The starting design was a nanobody (VHH) lying across the helices and neighbouring loops of its target, the bacterial UPF0251 protein SAMN02745165_02399.

Target sequence: MSPRPKKLRNCCPSRQPEDLVFKPAGTPMSKLEILSLAVDELEAISLCDGEGLTQQEAGEKMGISRGTVQRLVTNGRRKIVEAILQGKALEIHIPETDADEEPGC

Starting design: QLQLVESGGGLVQAGGSLRLSCTASGSAVNMGWFRQGPGKEREFVASINWVLDWTYYADSVKGRFTISRDNAKNTLYLQMNSLKSEDTAVYYCAALAILGNRMTVRHWGKGTRVTVSS

Modelled complex:
Amino acid sequence: MSPRPKKLRNCCPSRQPEDLVFKPAGTPMSKLEILSLAVDELEAISLCDGEGLTQQEAGEKMGISRGTVQRLVTNGRRKIVEAILQGKALEIHIPETDADEEPGC
Amino acid sequence: QLQLVESGGGLVQAGGSLRLSCTASGSAVNMGWFRQGPGKEREFVASINWVLDWTYYADSVKGRFTISRDNAKNTLYLQMNSLKSEDTAVYYCAALAILGNRMTVRHWGKGTRVTVSS
């Protein structure tokens, strides 16, 4: 028996233990084209469009260059609009963690 | 330049609890904790992404550790419960960046030592 569903933010517990999917209602994933929205693209859009930060400010928070933020926002916005207008699924993959740098060399 | 300062480390008996803090000189979307035990490579412990409201935990600490953040104070916390001797390590706060499908460390703190005695 599954626990009580979480609030609106949690789309589908049985489908997304590590990844998120947003899709047209009533159409199974097997019938949808899938667009992969990268986490960094979503982060950039959230900061710039959701919070109204400049690309420079968003870059500082994300730890990336302003030019990279511009590319991420442009690409992410295109994918979101495409998914909505063409009835595609947006899939967001959990990034892999990498601890390859040492402190204080 | 982002600076990270950890505190809260110390000596604790097995089964006990500690809370680590990390104060940042600015804000970062992704922050986390790593640790390095004696003779071991540094390993991921936990991270939080406040844009997506995600928290991630290494399997070895899941259910025992809780990562959280106070955005108003630019402070990251790690609540460590049910501590085991295997948790003995220097704990590092880190600011992370996601680029592509990889999460990498952009800035390391200086570390705070946690010793769990049996």

All structures were predicted, and every change in binding was a model's judgement of them, with nothing measured.

Binder Ser27 and Val29 hydrogen-bonded to target Lys61, the valine through its backbone while also resting against target Leu47 and Met62. Binder Asn30 and Asn49 hydrogen-bonded to target Glu43. Binder Trp54, Tyr56 and Ile98 covered a nonpolar patch around target Val39, Ile94 and Pro95, and binder Asn101 and Met103 paired with the target's backbone at Glu96.

The first step combined Ala28Asp with Trp54Tyr and was predicted to be harmless, with no real gain. Binder residue 28 only grazed the target in either form. The tyrosine kept the tryptophan's contact with target Ile94 but exchanged Leu20 and Val39 for Arg15, and the nanobody shifted. Tryptophan appeared dispensable here, though the starting design remained the running best.

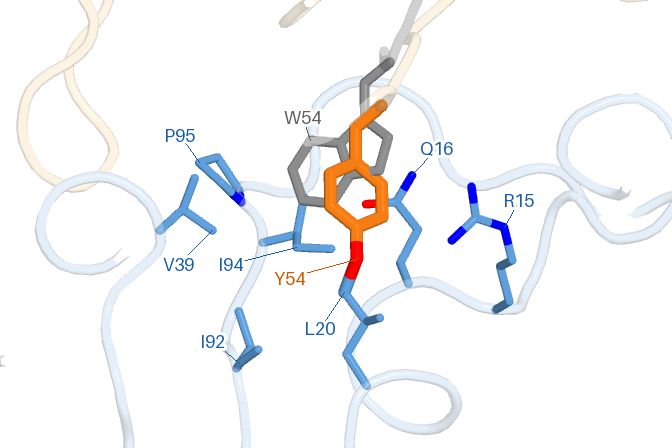
Trp54Tyr, with the old side chain gray, the new one orange, and target residues including Arg15, Val39 and Ile94 blue. Only one of the repeated predictions is pictured each time, with dashes for its possible hydrogen bonds; a bond that most other predictions lack is treated as absent in the text.

With Ala97Arg, the modelled interface improved. The alanine had hardly reached target Met62 and Gly63, whereas the arginine hydrogen-bonded to the Gly63 backbone and lay against Ile64. In the adjusted pose, binder Arg106 moved its hydrogen bonding from target Gly63 to the backbone of Glu60 and Lys61. A long donor side chain plausibly suited the carbonyls exposed at this helix end. The replacement was carried forward.

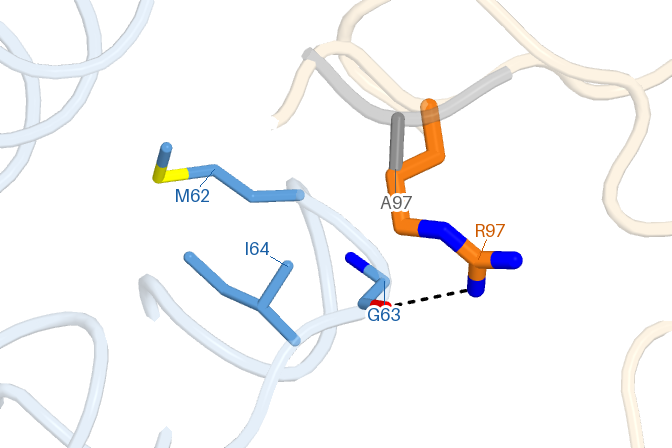
Ala97Arg beside target Met62, Gly63 and Ile64.

Tyr56Asn together with Thr104Tyr ranked far lower than the running best. Binder Tyr56 had been resting on target Pro17, and binder Thr104 had skimmed target Asp98. The variant could not be placed reliably, so lost aromatic packing and added bulk both remained possible causes.

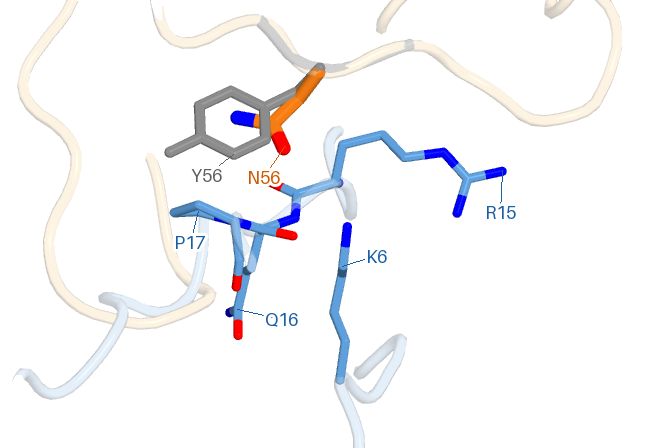
Tyr56Asn overlaid on the earlier pose, near target Arg15, Gln16 and Pro17.

Val29Trp was predicted to be very harmful. The valine had fitted among target Glu43, Lys61 and Met62 while its backbone bonded to that of Lys61. No trustworthy pose emerged with tryptophan, whose indole was probably too large for so close an approach.

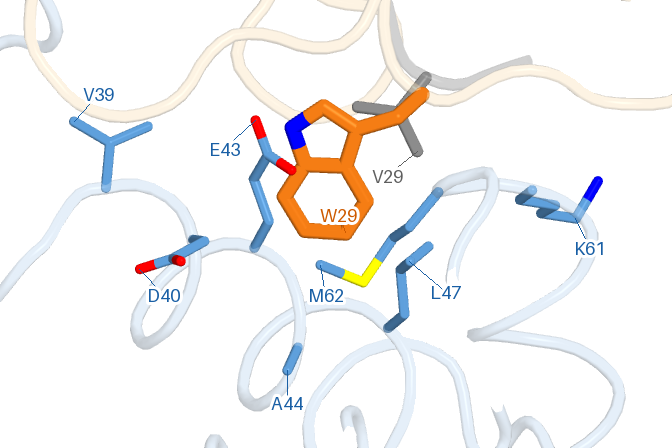
Val29Trp overlaid on the earlier pose, among target Glu43, Leu47, Lys61 and Met62.

The next step, Arg97Lys with Arg106Tyr, came out about level by the score and was not adopted. The lysine only brushed target residues 62 to 64, and the tyrosine lay against target Gly63, so the hydrogen bonds of both arginines were gone. The contacts did not explain why this cost so little, but those bonds were evidently not essential in the shifted pose.

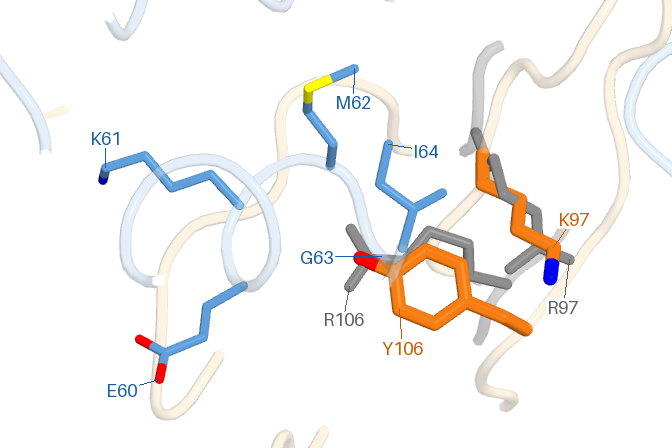
Arg97Lys and Arg106Tyr along the target stretch from Glu60 to Ile64.

Ser27Asn left the ranking essentially unchanged. The serine had touched and hydrogen-bonded to target Lys61, while the asparagine made only glancing contact as the pose moved. That bond probably contributed little, as is common where water competes. The running best kept its serine.

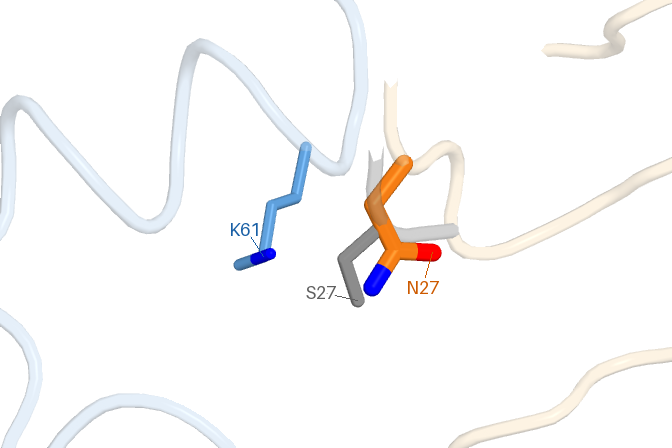
Ser27Asn next to target Lys61.

Arg97Leu was far inferior by the score. The arginine had bonded to the backbone of target Gly63 and leaned on Ile64, but with leucine the model found no dependable placement. Since lysine had been tolerated alongside Arg106Tyr, a branched nonpolar side chain seemed a poorer match for this exposed backbone than a flexible, positively charged one.

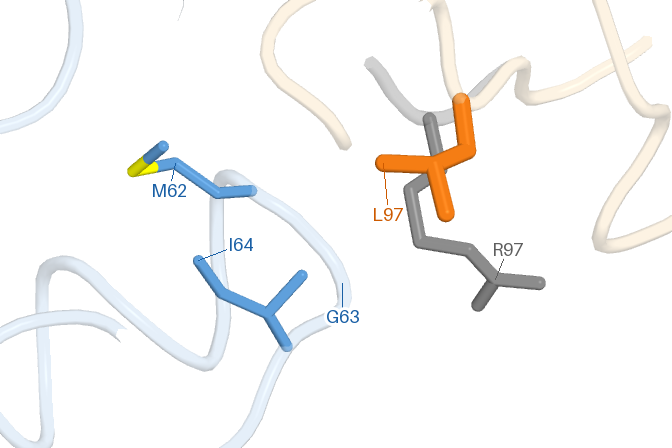
Arg97Leu overlaid on the earlier pose, beside target Met62, Gly63 and Ile64.

When Asn30Tyr and Asn49Phe were made together, the modelled interface deteriorated. Both asparagines had hydrogen-bonded to target Glu43. In the new pose the tyrosine merely pressed against that glutamate, and the phenylalanine met target Val39 and Pro95. The backbone of binder Val51 picked up a bond to target Glu43, but surrounding a carboxylate with rings in place of amides may still have been a poor trade. The pair was dropped.

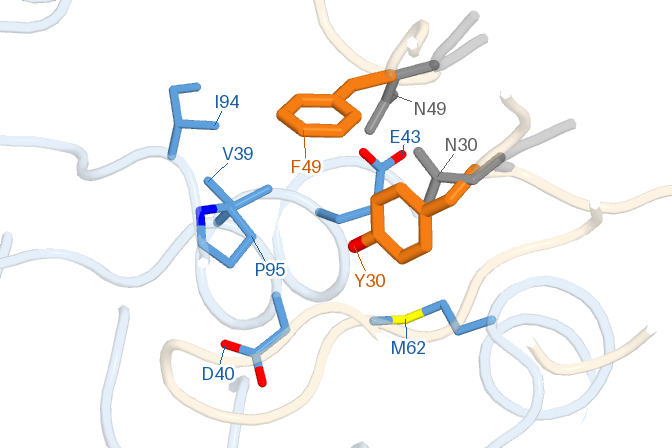
Asn30Tyr and Asn49Phe with target Val39, Glu43 and Pro95.

Gly100Asp with Met103Ile ranked higher and became the running best. The aspartate preserved the glycine's backbone hydrogen bond to target Asp40 and added a salt bridge to target Arg71, although it also brought its negative charge close to Asp40. The isoleucine gave up the methionine's backbone pairing with target Glu96 and Asp98 and settled against Pro95. The salt bridge, the nonpolar packing or both may have outweighed these costs, but neither replacement was tested alone.

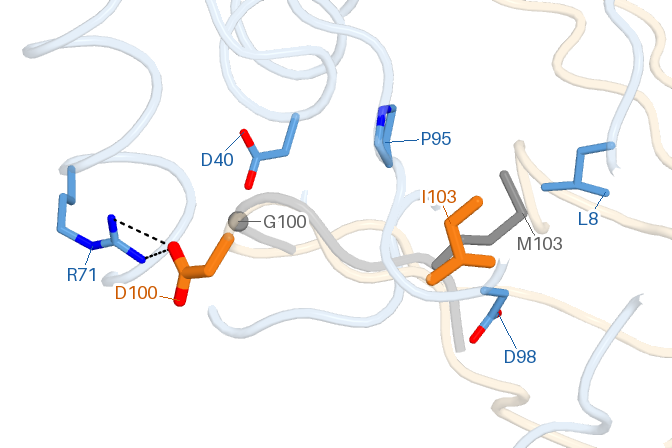
Gly100Asp and Met103Ile, with the old binder overlaid on the new pose, near target Asp40, Arg71 and Pro95.

Asn49Ser was predicted to be helpful and was kept. The asparagine's hydrogen bond to target Glu43 disappeared, and the serine had no stable partner on the target. As the nanobody shifted, however, binder Trp50 came against target Glu43 and hydrogen-bonded to Ser46, while binder Val51 and Leu52 lost some packing. The benefit was probably indirect, with the smaller residue letting its aromatic neighbour settle onto the helix.

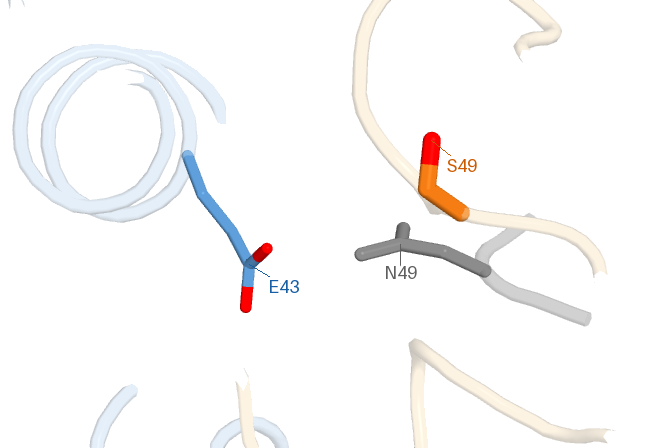
Asn49Ser and target Glu43.

Asn101Gly was expected neither to help nor to hurt. The asparagine had lain against target Pro95 and paired with the Glu96 backbone, whereas glycine only skirted target Asp40 and Glu96. Those interactions seemed to carry little weight. Asparagine stayed in the running best.

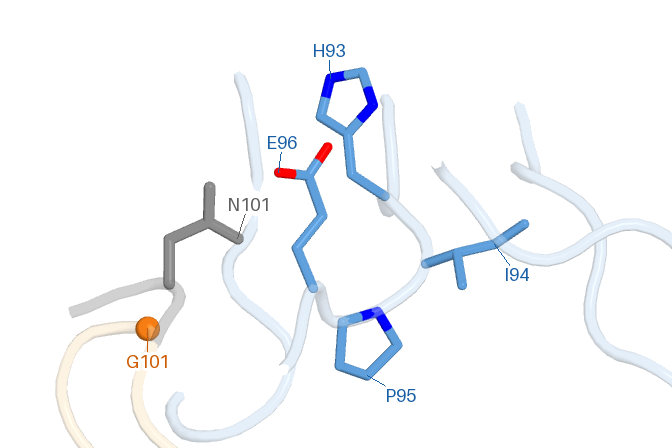
Asn101Gly beside target His93, Ile94, Pro95 and Glu96.

A step combining Trp50Asn, Tyr56Trp and Leu96Phe ranked lower. Binder Trp50 had spread over target Glu43, Leu47 and Glu51 and bonded to Ser46, and the asparagine retained none of this. The new tryptophan at binder position 56 added target Pro95 to the existing Ile94 contact, while binder residue 96 went from a faint touch on target Met62 to nothing steady. Uncovering the helix was the likeliest cause, though it was not isolated.

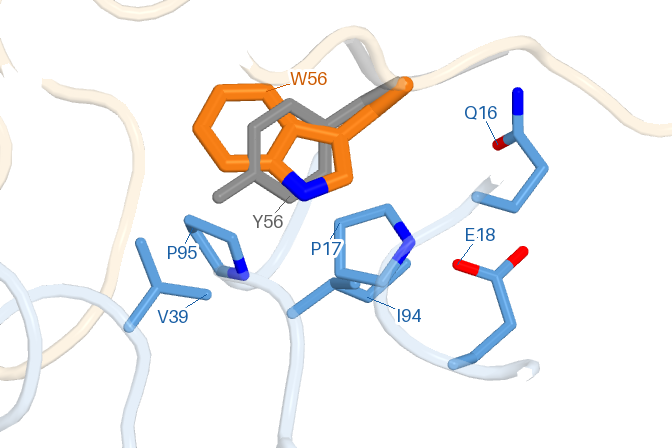
Tyr56Trp, with the old binder overlaid on the new pose, near target Pro17, Ile94 and Pro95.

The modelled interface deteriorated sharply with Val29Tyr plus Ile103Thr. The tyrosine hydrogen-bonded to target Lys61 but lacked the valine's backbone pairing with it and its contact with Met62. The threonine lost the isoleucine's hold on target Pro95. The pose also moved, breaking hydrogen bonds made by binder Trp50 and Arg106.

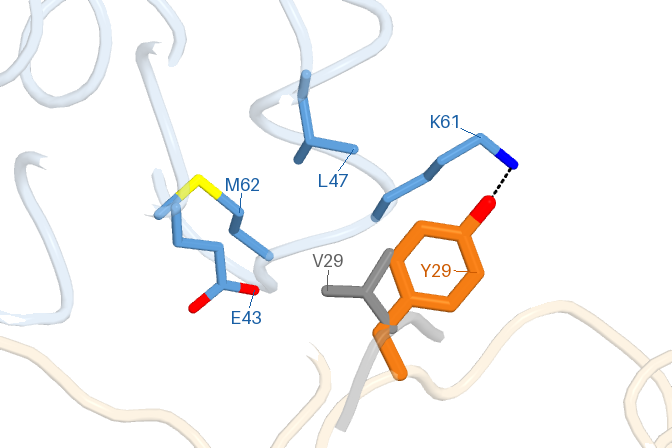
Val29Tyr among target Glu43, Leu47, Lys61 and Met62.

Val29Tyr alone also ranked far below the running best. The ring still touched target Leu47 and Lys61, but the backbone bond to Lys61 and the Met62 contact were again missing. This replacement was therefore enough for a large predicted loss. Together with the tryptophan result, it suggested that bulk here kept the two backbones apart.

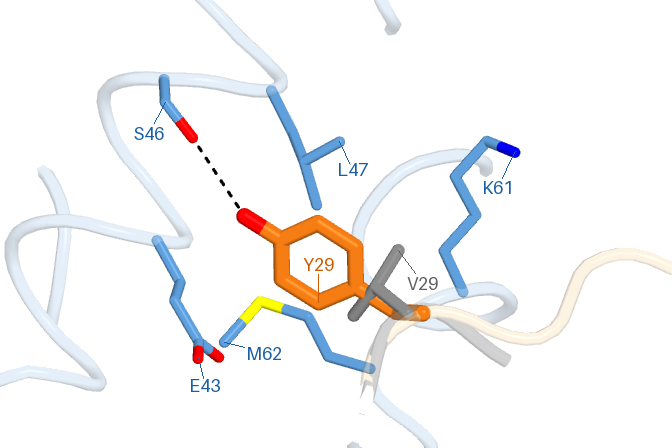
Val29Tyr with target Ser46, Leu47, Lys61 and Met62.

Ala28Pro, Val29Ala and Trp54Leu were jointly superior by the score, and all were carried forward. The proline, like the residue it replaced, hardly met target Lys61. Binder Ala29 preserved the backbone bond to target Lys61 while releasing Leu47 and Met62. The leucine made only light contacts where tryptophan had covered target Val39, His93, Ile94 and Pro95, and in the shifted pose binder Leu99 reached target Leu72. With so much packing lost, the contacts did not readily explain the gain. Proline may have stiffened its loop, or the smaller side chains may have eased the fit.

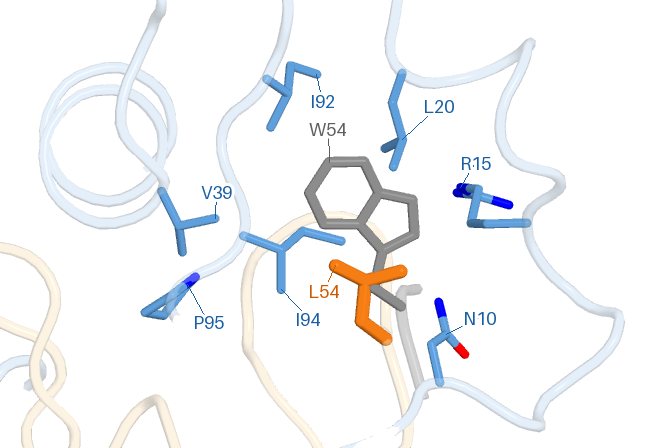
Trp54Leu near target Asn10, Arg15, Val39 and Ile94.

Val105His was expected to hurt badly and was discarded. The valine had only grazed target Glu101, and the histidine found no lasting contact. The pose shifted and binder Leu99 left target Leu72, but these small changes did not account for so large a drop. An effect on the shape of the binder loop was possible.

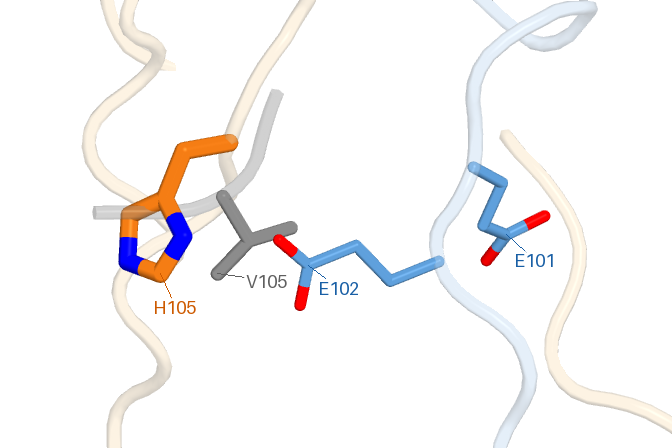
Val105His near target Glu101 and Glu102.

The best design overall carried Ala28Pro, Val29Ala, Asn49Ser, Trp54Leu, Ala97Arg, Gly100Asp and Met103Ile. It ranked far higher than the start, and its interface was predicted with confidence.

Final design: QLQLVESGGGLVQAGGSLRLSCTASGSPANMGWFRQGPGKEREFVASISWVLDLTYYADSVKGRFTISRDNAKNTLYLQMNSLKSEDTAVYYCAALRILDNRITVRHWGKGTRVTVSS

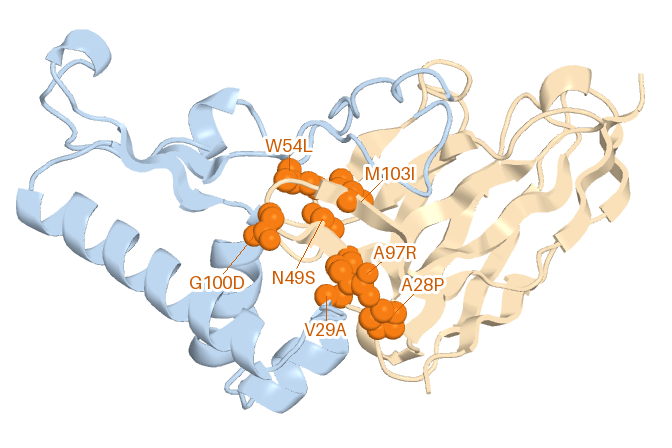
The whole final complex, with the target pale blue, the binder pale orange and side chains that differ from the start as orange spheres.

Against this target, the predictions favored a close approach to the helix end around target Lys61 and Gly63. That meant a small residue at binder position 29, preserving the backbone pairing, and a long, positively charged one at 97. Along the helix bearing target Glu43 and Ser46, they favored a hydrogen-bond donor at binder position 30 and tryptophan at 50, with a small serine beside it at 49. An aspartate at binder position 100 facing target Arg71 and a nonpolar residue at 103 against target Pro95 were supported as a pair. Binder positions 27, 28, 54 and 101 tolerated the changes tried.

The clearest things to avoid in the binder were aromatic bulk at 29, leucine at 97 and histidine at 105. On the less direct evidence of combined replacements, the predictions also disfavored rings at both 30 and 49, and giving up Trp50 or Tyr56.